# A nanobody against an excisionase family DNA-binding protein

The starting design was a 120-residue nanobody modelled against an excisionase family DNA binding domain-containing protein. All structures and binding effects described here were predicted by computation, and none was measured.

Target sequence: MDRLQEIMMAAENVTFSKNQSSALVGGRRRLERLAAEKKIAFIKTTDKKNGRWECKGSDVLRYAIPQNYTRA

Starting nanobody: QVQLQESGGGLVQPGGSLRLSCAASGFTSNTLLLSWVRQAPGEGREWVSSILVIDGSTYYADSVKGRFTIARDNVKNTLYLLMDSLKSDDTAVYYCARVTRVLDGLSVSWGQGTQVTVSS

Predicted starting complex, target first:
């Protein structure tokens, strides 16, 4: 089983808010860029212009940065 | 090396309760998500519940909402699944999973599983 299948199985139906996703991927600007590039799927939960996002959890996790991991 | 070990499974009557534990050996601060996944005989694995490490948010499959509670104890490095109002459909091997960020992507670590049997 490849890594993506394991992530999907471990995180099936998990969605993250815009704020959670931003914290995971290292900022709102990066989140919005990844979403614009279609790398992170999301839906708006209302039709309002200030609608809340639900981001696909497996997509967000793929681009998350670890808190204690940095490149030397 | 991180190893996951589930415990707490057993045989219970319908309506009963169990608490599953998943102990992690080793320290890791790069954990993103902790999950429970179950597999009934002759079926594929079914996601049950997750907890997001950064803020403690919890997520549940519709089939277990209101009956199961996921929790973690960071001091003991232990993940729990508190199962109430158990039904025969909950019979399965329950696995814990840890999703971590590593240099070249994500890694998922799985335990060996603990059997839960709910029989009338």
């Amino acid at each position: 089983m490849d890594r993506l299948q394991e992530i999907m199985m471990a995180a099936e139906n998990v969605t993250f808010s815009k704020n959670q996703s931003s914290a995971l991927v290292g900022g709102r600007r990066r989140l919005e860029r990844l979403a614009a590039e279609k790398k992170i799927a999301f839906i708006k939960t209302t039709d309002k212009k200030n609608g809340r996002w639900e981001c696909k959890g497996s997509d967000v996790l793929r681009y998350a940065i670890p808190q204690n991991y940095t490149r030397a | 090396q991180v190893q996951l070990q589930e415990s707490g499974g057993g045989l219970v009557q319908p309506g009963g309760s169990l608490r599953l534990s998943c102990a992690a050996s080793g320290f890791t601060s790069n954990t993103l998500l902790l999950s429970w996944v179950r597999q009934a005989p002759g079926e594929g694995r079914e996601w049950v519940s997750s907890i997001l490490v950064i803020d403690g948010s919890t997520y549940y499959a519709d089939s277990v909402k209101g009956r199961f509670t996921i929790a973690r104890d960071n001091v003991k490095n232990t993940l729990y699944l508190l199962m109430d109002s158990l039904k025969s459909d909950d019979t399965a091997v329950y696995y814990c999973a840890r999703v971590t960020r590593v240099l070249d992507g994500l890694s998922v670590s799985w335990g060996q599983g603990t059997q839960v049997t709910v029989s009338s």

Numbering is sequential along each chain, with no antibody scheme, and residues are the binder's unless assigned to the target.

Framework residues R45, W47 and W110 lay along the target's first helix and the following loop, while S35 and S50 hydrogen-bonded to the backbone of target A10. CDR2 covered target V14, F16, Q20 and L24. CDR3 reached from target R3 and I7 to the target's C-terminal region.

## The edges of CDR2 and CDR1

The first design changed D to S at position 55, where aspartate had hydrogen-bonded to target Q20. The mutation was predicted to be neutral, and the starting design remained the baseline. Serine only grazed target Q20, but Y59 gained a hydrogen bond to target T15, perhaps compensating.

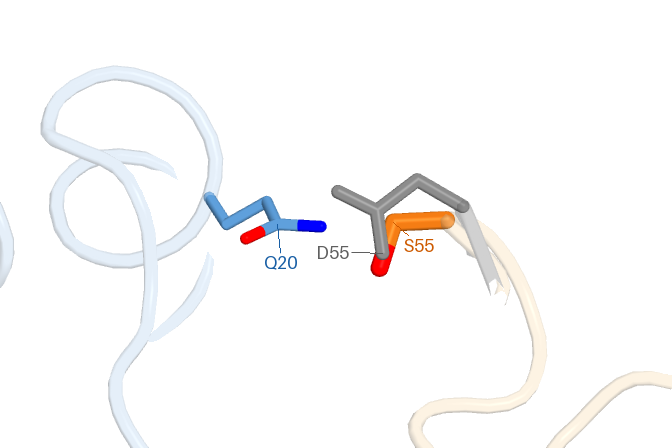
D to S at position 55 beside target Q20, with the old binder overlaid on the new pose, the old side chain gray, the new one orange and the target blue. Each close-up shows one of several predicted models, with close polar atoms joined by dashes; only those that persist from model to model count as bonds in the text.

Next came I to N at position 54, which had rested against target L24. Predicted binding was about the same. The pose shifted, leaving asparagine in faint contact with target Q20 and Y59 bonded to target T15, so rearrangement may have offset the lost packing.

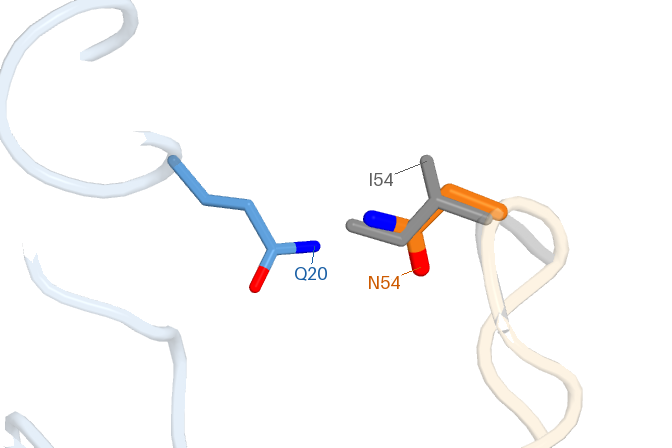
I to N at position 54 near target Q20, with the old binder overlaid on the new pose.

In CDR1, S to F at position 29 replaced a serine that scarcely reached target N68. This was predicted to be tolerated. The ring packed against that asparagine, a polar partner that probably offered little hydrophobic reward.

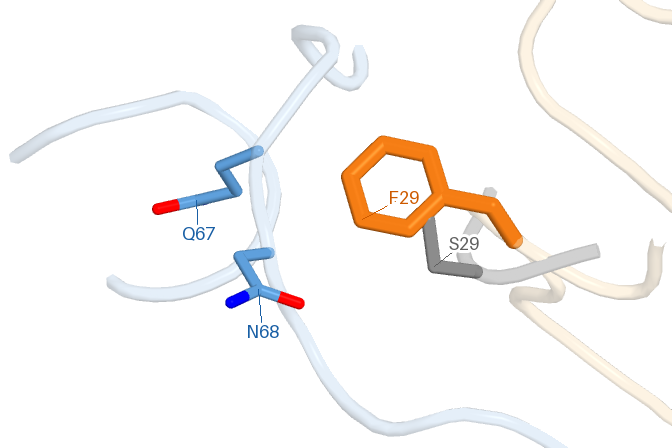
S to F at position 29 beside target Q67 and N68.

## Across the CDRs and around target A10

One design combined S to I at position 29, L to M at position 52 and R to S at position 101. S29 had brushed target N68, and L52 had contacted target F16 and Q20. R101 had hydrogen-bonded to the backbone of target R62 and A64 and lain against target P66. The combination was expected to be a weaker binder. It could not be placed reliably, and no single mutation could be blamed.

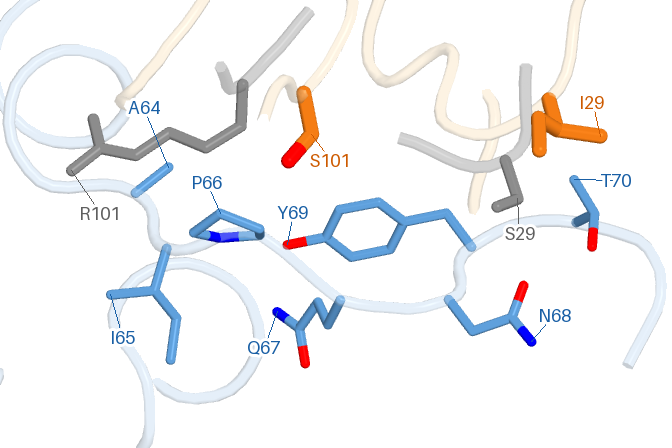
R to S at position 101 and S to I at position 29, with target A64 through T70.

Another joined I to V at position 54, R to A at position 101 and D to F at position 104. I54 had touched target L24, R101 had held the target's backbone, and D104 had skimmed target R3. This design came out behind in the prediction. Without a dependable pose, contacts could not explain why.

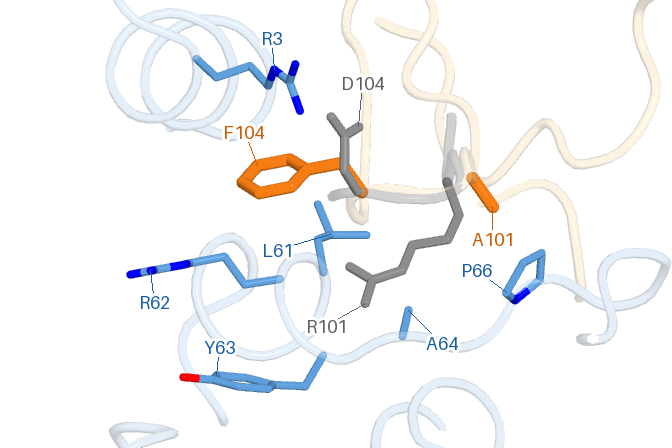
R to A at position 101 and D to F at position 104, overlaid on the earlier pose near target R3, R62, A64 and P66.

The mutation S to Y at position 35 replaced a serine that sat against target A10 and bonded to its backbone. It was predicted to be deleterious, and no trustworthy pose emerged. Tyrosine was probably too bulky for such a close approach to the helix.

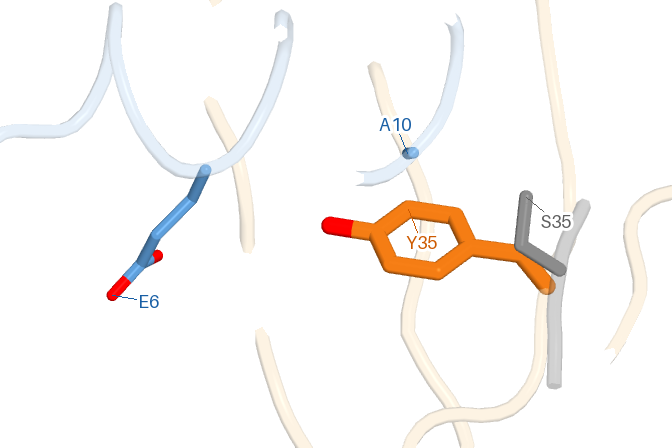
S to Y at position 35 near target E6 and A10.

Tested alone, I to V at position 54 shortened the side chain that met target L24. The nanobody was predicted to bind more weakly, with its placement uncertain. Since asparagine had been tolerated, valine's shorter reach seemed a likelier cause than reduced hydrophobicity.

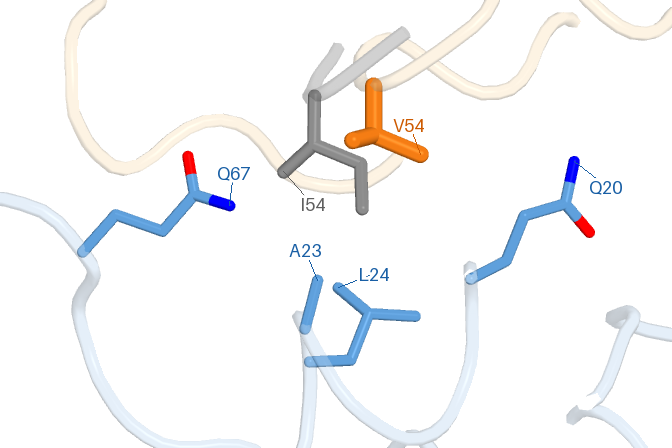
I to V at position 54 among target Q20, A23, L24 and Q67.

In CDR3, V to I at position 99 lengthened a residue in marginal contact with target A10. The design came out level in the prediction. Isoleucine did pack against that alanine, but the added surface was apparently too small to matter.

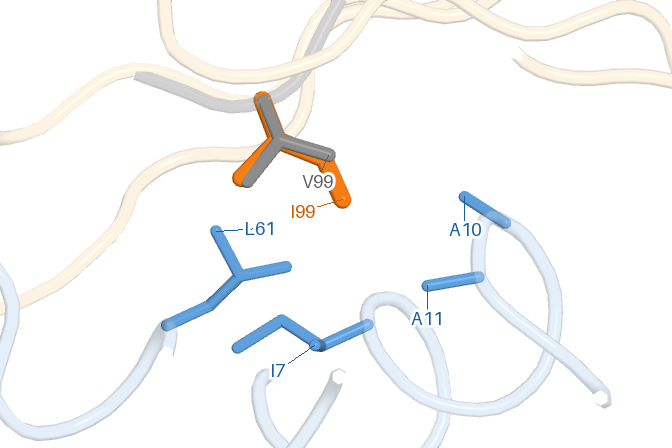
V to I at position 99 with target I7, A10, A11 and L61.

## The target helix bearing Q20 and L24

The next design carried L to F at position 32, I to T at position 54 and D to N at position 55, whose original residues had engaged target L61, L24 and Q20, respectively. Together they were predicted to be damaging. F32 lay against target F16 and T54 bonded to target Q20, while L52, N55 and S57 lost their hold on that glutamine. Disruption of this cluster may have been the cost.

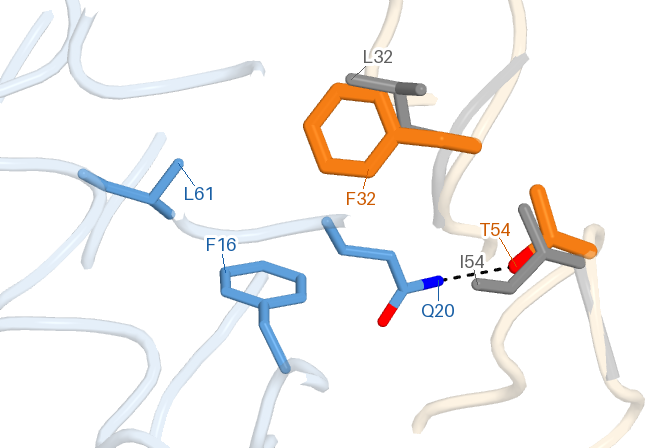
L to F at position 32 and I to T at position 54 near target F16, Q20 and L61, with the old binder overlaid on the new pose.

The mutation I to L at position 54 moved the branch point of the side chain touching target L24. This design was predicted to bind more tightly and became the baseline. Leucine packed against target A23, suggesting that branching farther from the backbone suited the helix surface.

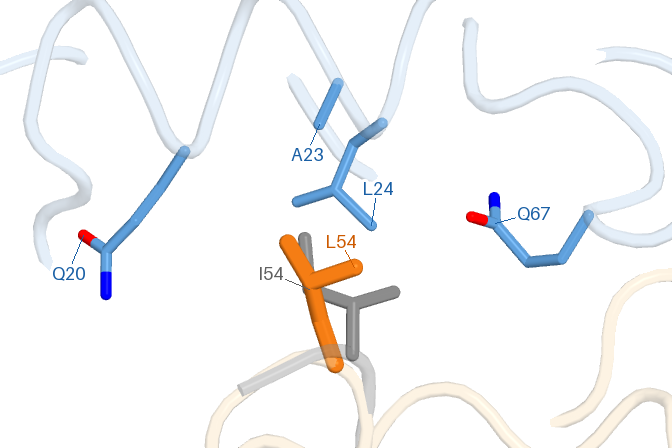
I to L at position 54 among target Q20, A23, L24 and Q67.

## CDR3 beside target R3 and L61

On that background, L to T at position 106 replaced a leucine lying against target I7, L61 and R62. The result was expected to be a much stronger binder and was carried forward. Threonine kept the packing with target I7 and L61 and added a hydrogen bond to the latter's backbone, while its own backbone bonded to target R3. D104 also formed a salt bridge with target R3, and N30 met target Y69. A smaller side chain offering both methyl and hydroxyl groups probably let the loop seat more closely.

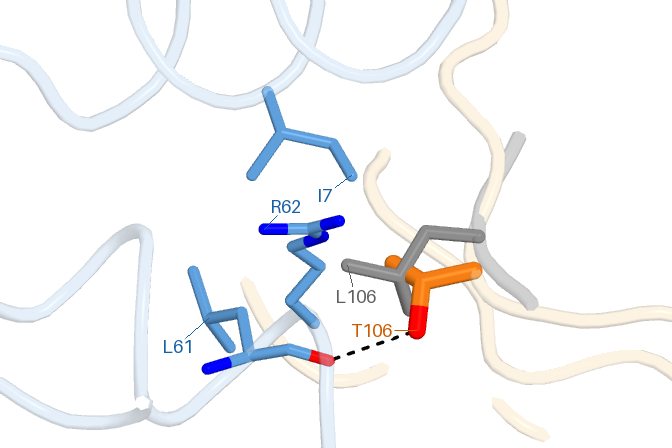
L to T at position 106 beside target I7, L61 and R62.

Then came L to I at position 54, D to N at position 104 and T to V at position 106. In this baseline, L54 touched target A23 and L24, D104 paired with target R3, and T106 engaged target R3, I7 and L61. The design fell far behind in the prediction. I54 retained only target L24, V106 only target I7, and N104 had no stable partner. Removing the charge and hydroxyl plausibly hurt, although their effects were not separated from the reversion at position 54.

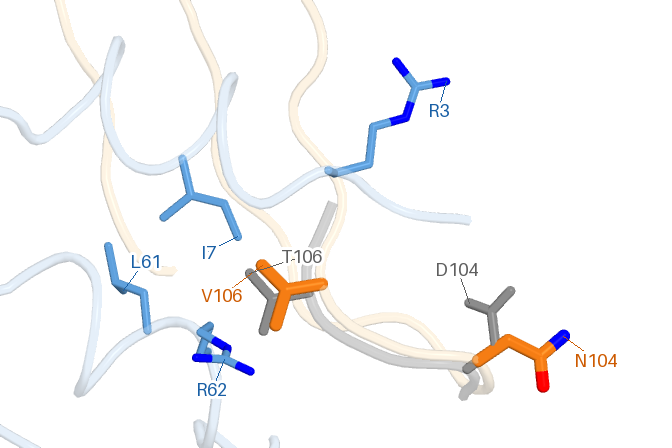
T to V at position 106 and D to N at position 104, with target R3, I7, L61 and R62.

## The CDR2 face

A further design introduced L to D at position 52, Y to R at position 59 and S to R at position 107. L52 had covered target F16, Q20 and L24; Y59 had covered target V14 and F16 and bonded to target Q20; S107 had grazed target R3. Binding was predicted to be far weaker, with no reliable pose. Placing charges against the hydrophobic patch around target F16 was a likely cause, though no mutation was isolated.

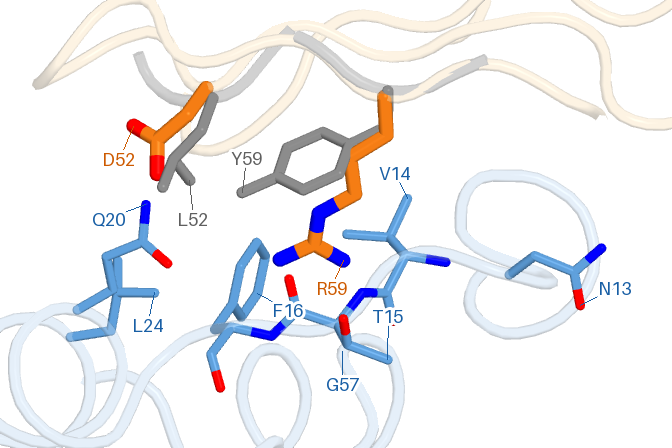
Y to R at position 59 and L to D at position 52, overlaid on the earlier pose near target V14, F16, Q20 and L24.

With L to V at position 54, the side chain spanning target A23 and L24 was shortened. The change was predicted to be deleterious. Although V99 gained contact with target L61, V54 made no lasting contact, again suggesting insufficient reach.

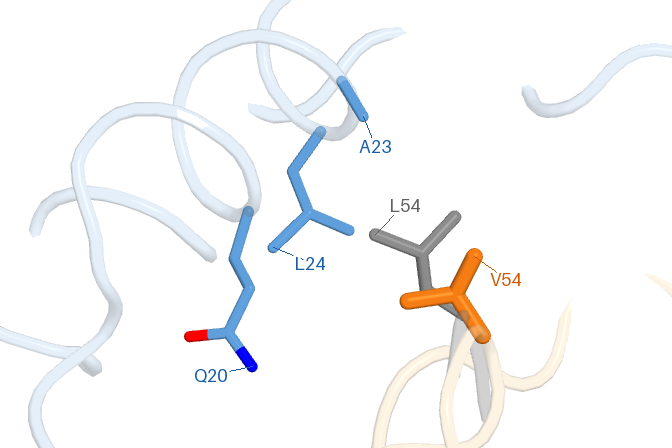
L to V at position 54 beside target Q20, A23 and L24.

## The target's C-terminal loop

The mutation R to N at position 101 replaced an arginine that now bonded to the backbone of target A64 and rested on target I65 and P66. It was predicted to be neutral and was not retained. Asparagine made the same contacts, implying that the positive charge was dispensable.

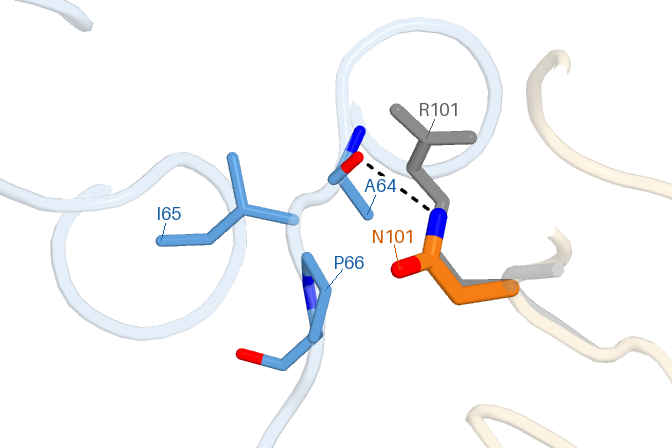
R to N at position 101 with target A64, I65 and P66.

Another design combined L to F at position 32, L to D at position 34 and Y to W at position 59. L32 had touched target L61 and A64, L34 had lacked a consistent target partner, and Y59 had engaged target V14, F16 and Q20. The set was predicted to be advantageous and became the baseline. F32 extended its packing to target I65 and Q67. W59 still covered target V14 and F16 but bonded to the backbone of target T15. N30 moved from target Y69 to target P66 and Q67, R101 lost target I65, and D34 stayed out of contact. The larger aromatic surfaces may have helped, but no mutation could be credited individually.

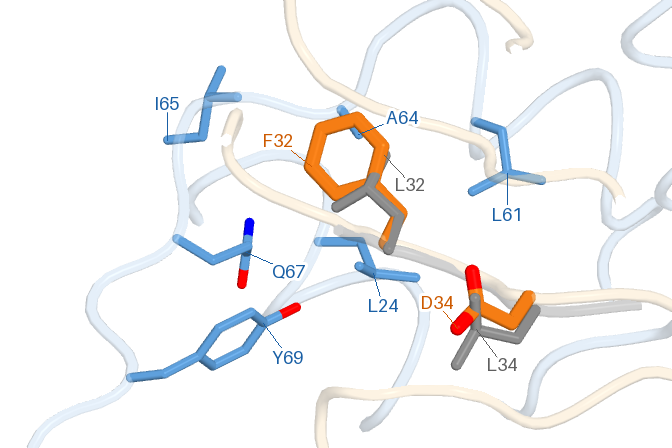
L to F at position 32 and L to D at position 34, with target L61, A64, I65 and Q67.

## The whole interface

That design was the best overall and came out far ahead of the start in the prediction. It carried F32, D34, L54, W59 and T106, and its interface was modelled with confidence.

Final nanobody: QVQLQESGGGLVQPGGSLRLSCAASGFTSNTFLDSWVRQAPGEGREWVSSILVLDGSTWYADSVKGRFTIARDNVKNTLYLLMDSLKSDDTAVYYCARVTRVLDGTSVSWGQGTQVTVSS

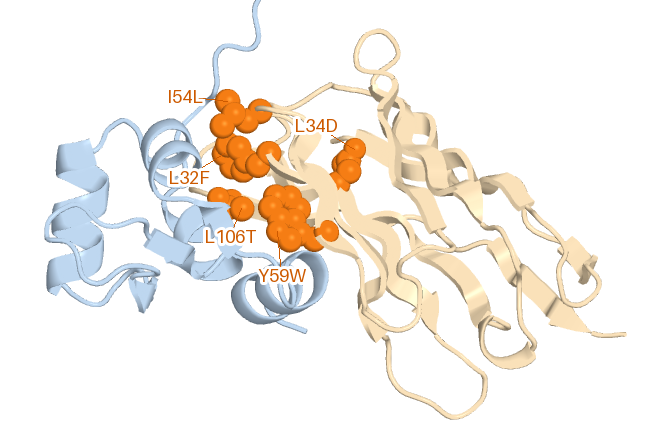
The final complex, with the target pale blue, the binder pale orange and side chains that differ from the start as orange spheres.

The predictions favored hydrophobic cover from target V14 to L24, supplied by L52, an aromatic residue at position 59 and leucine at position 54. In CDR3 they favored threonine at position 106, which combined packing with hydrogen bonding, alongside an acidic D104 facing target R3. A small serine at position 35 suited the approach to target A10, and either arginine or asparagine at position 101 could hold the backbone of target A64. Phenylalanine at position 32 fitted the target's C-terminal loop in the final combination, but not in an earlier one.

The predictions argued against valine at position 54, a bulky ring at position 35, and combinations that put charges over target F16 or stripped the polar contacts from positions 104 and 106.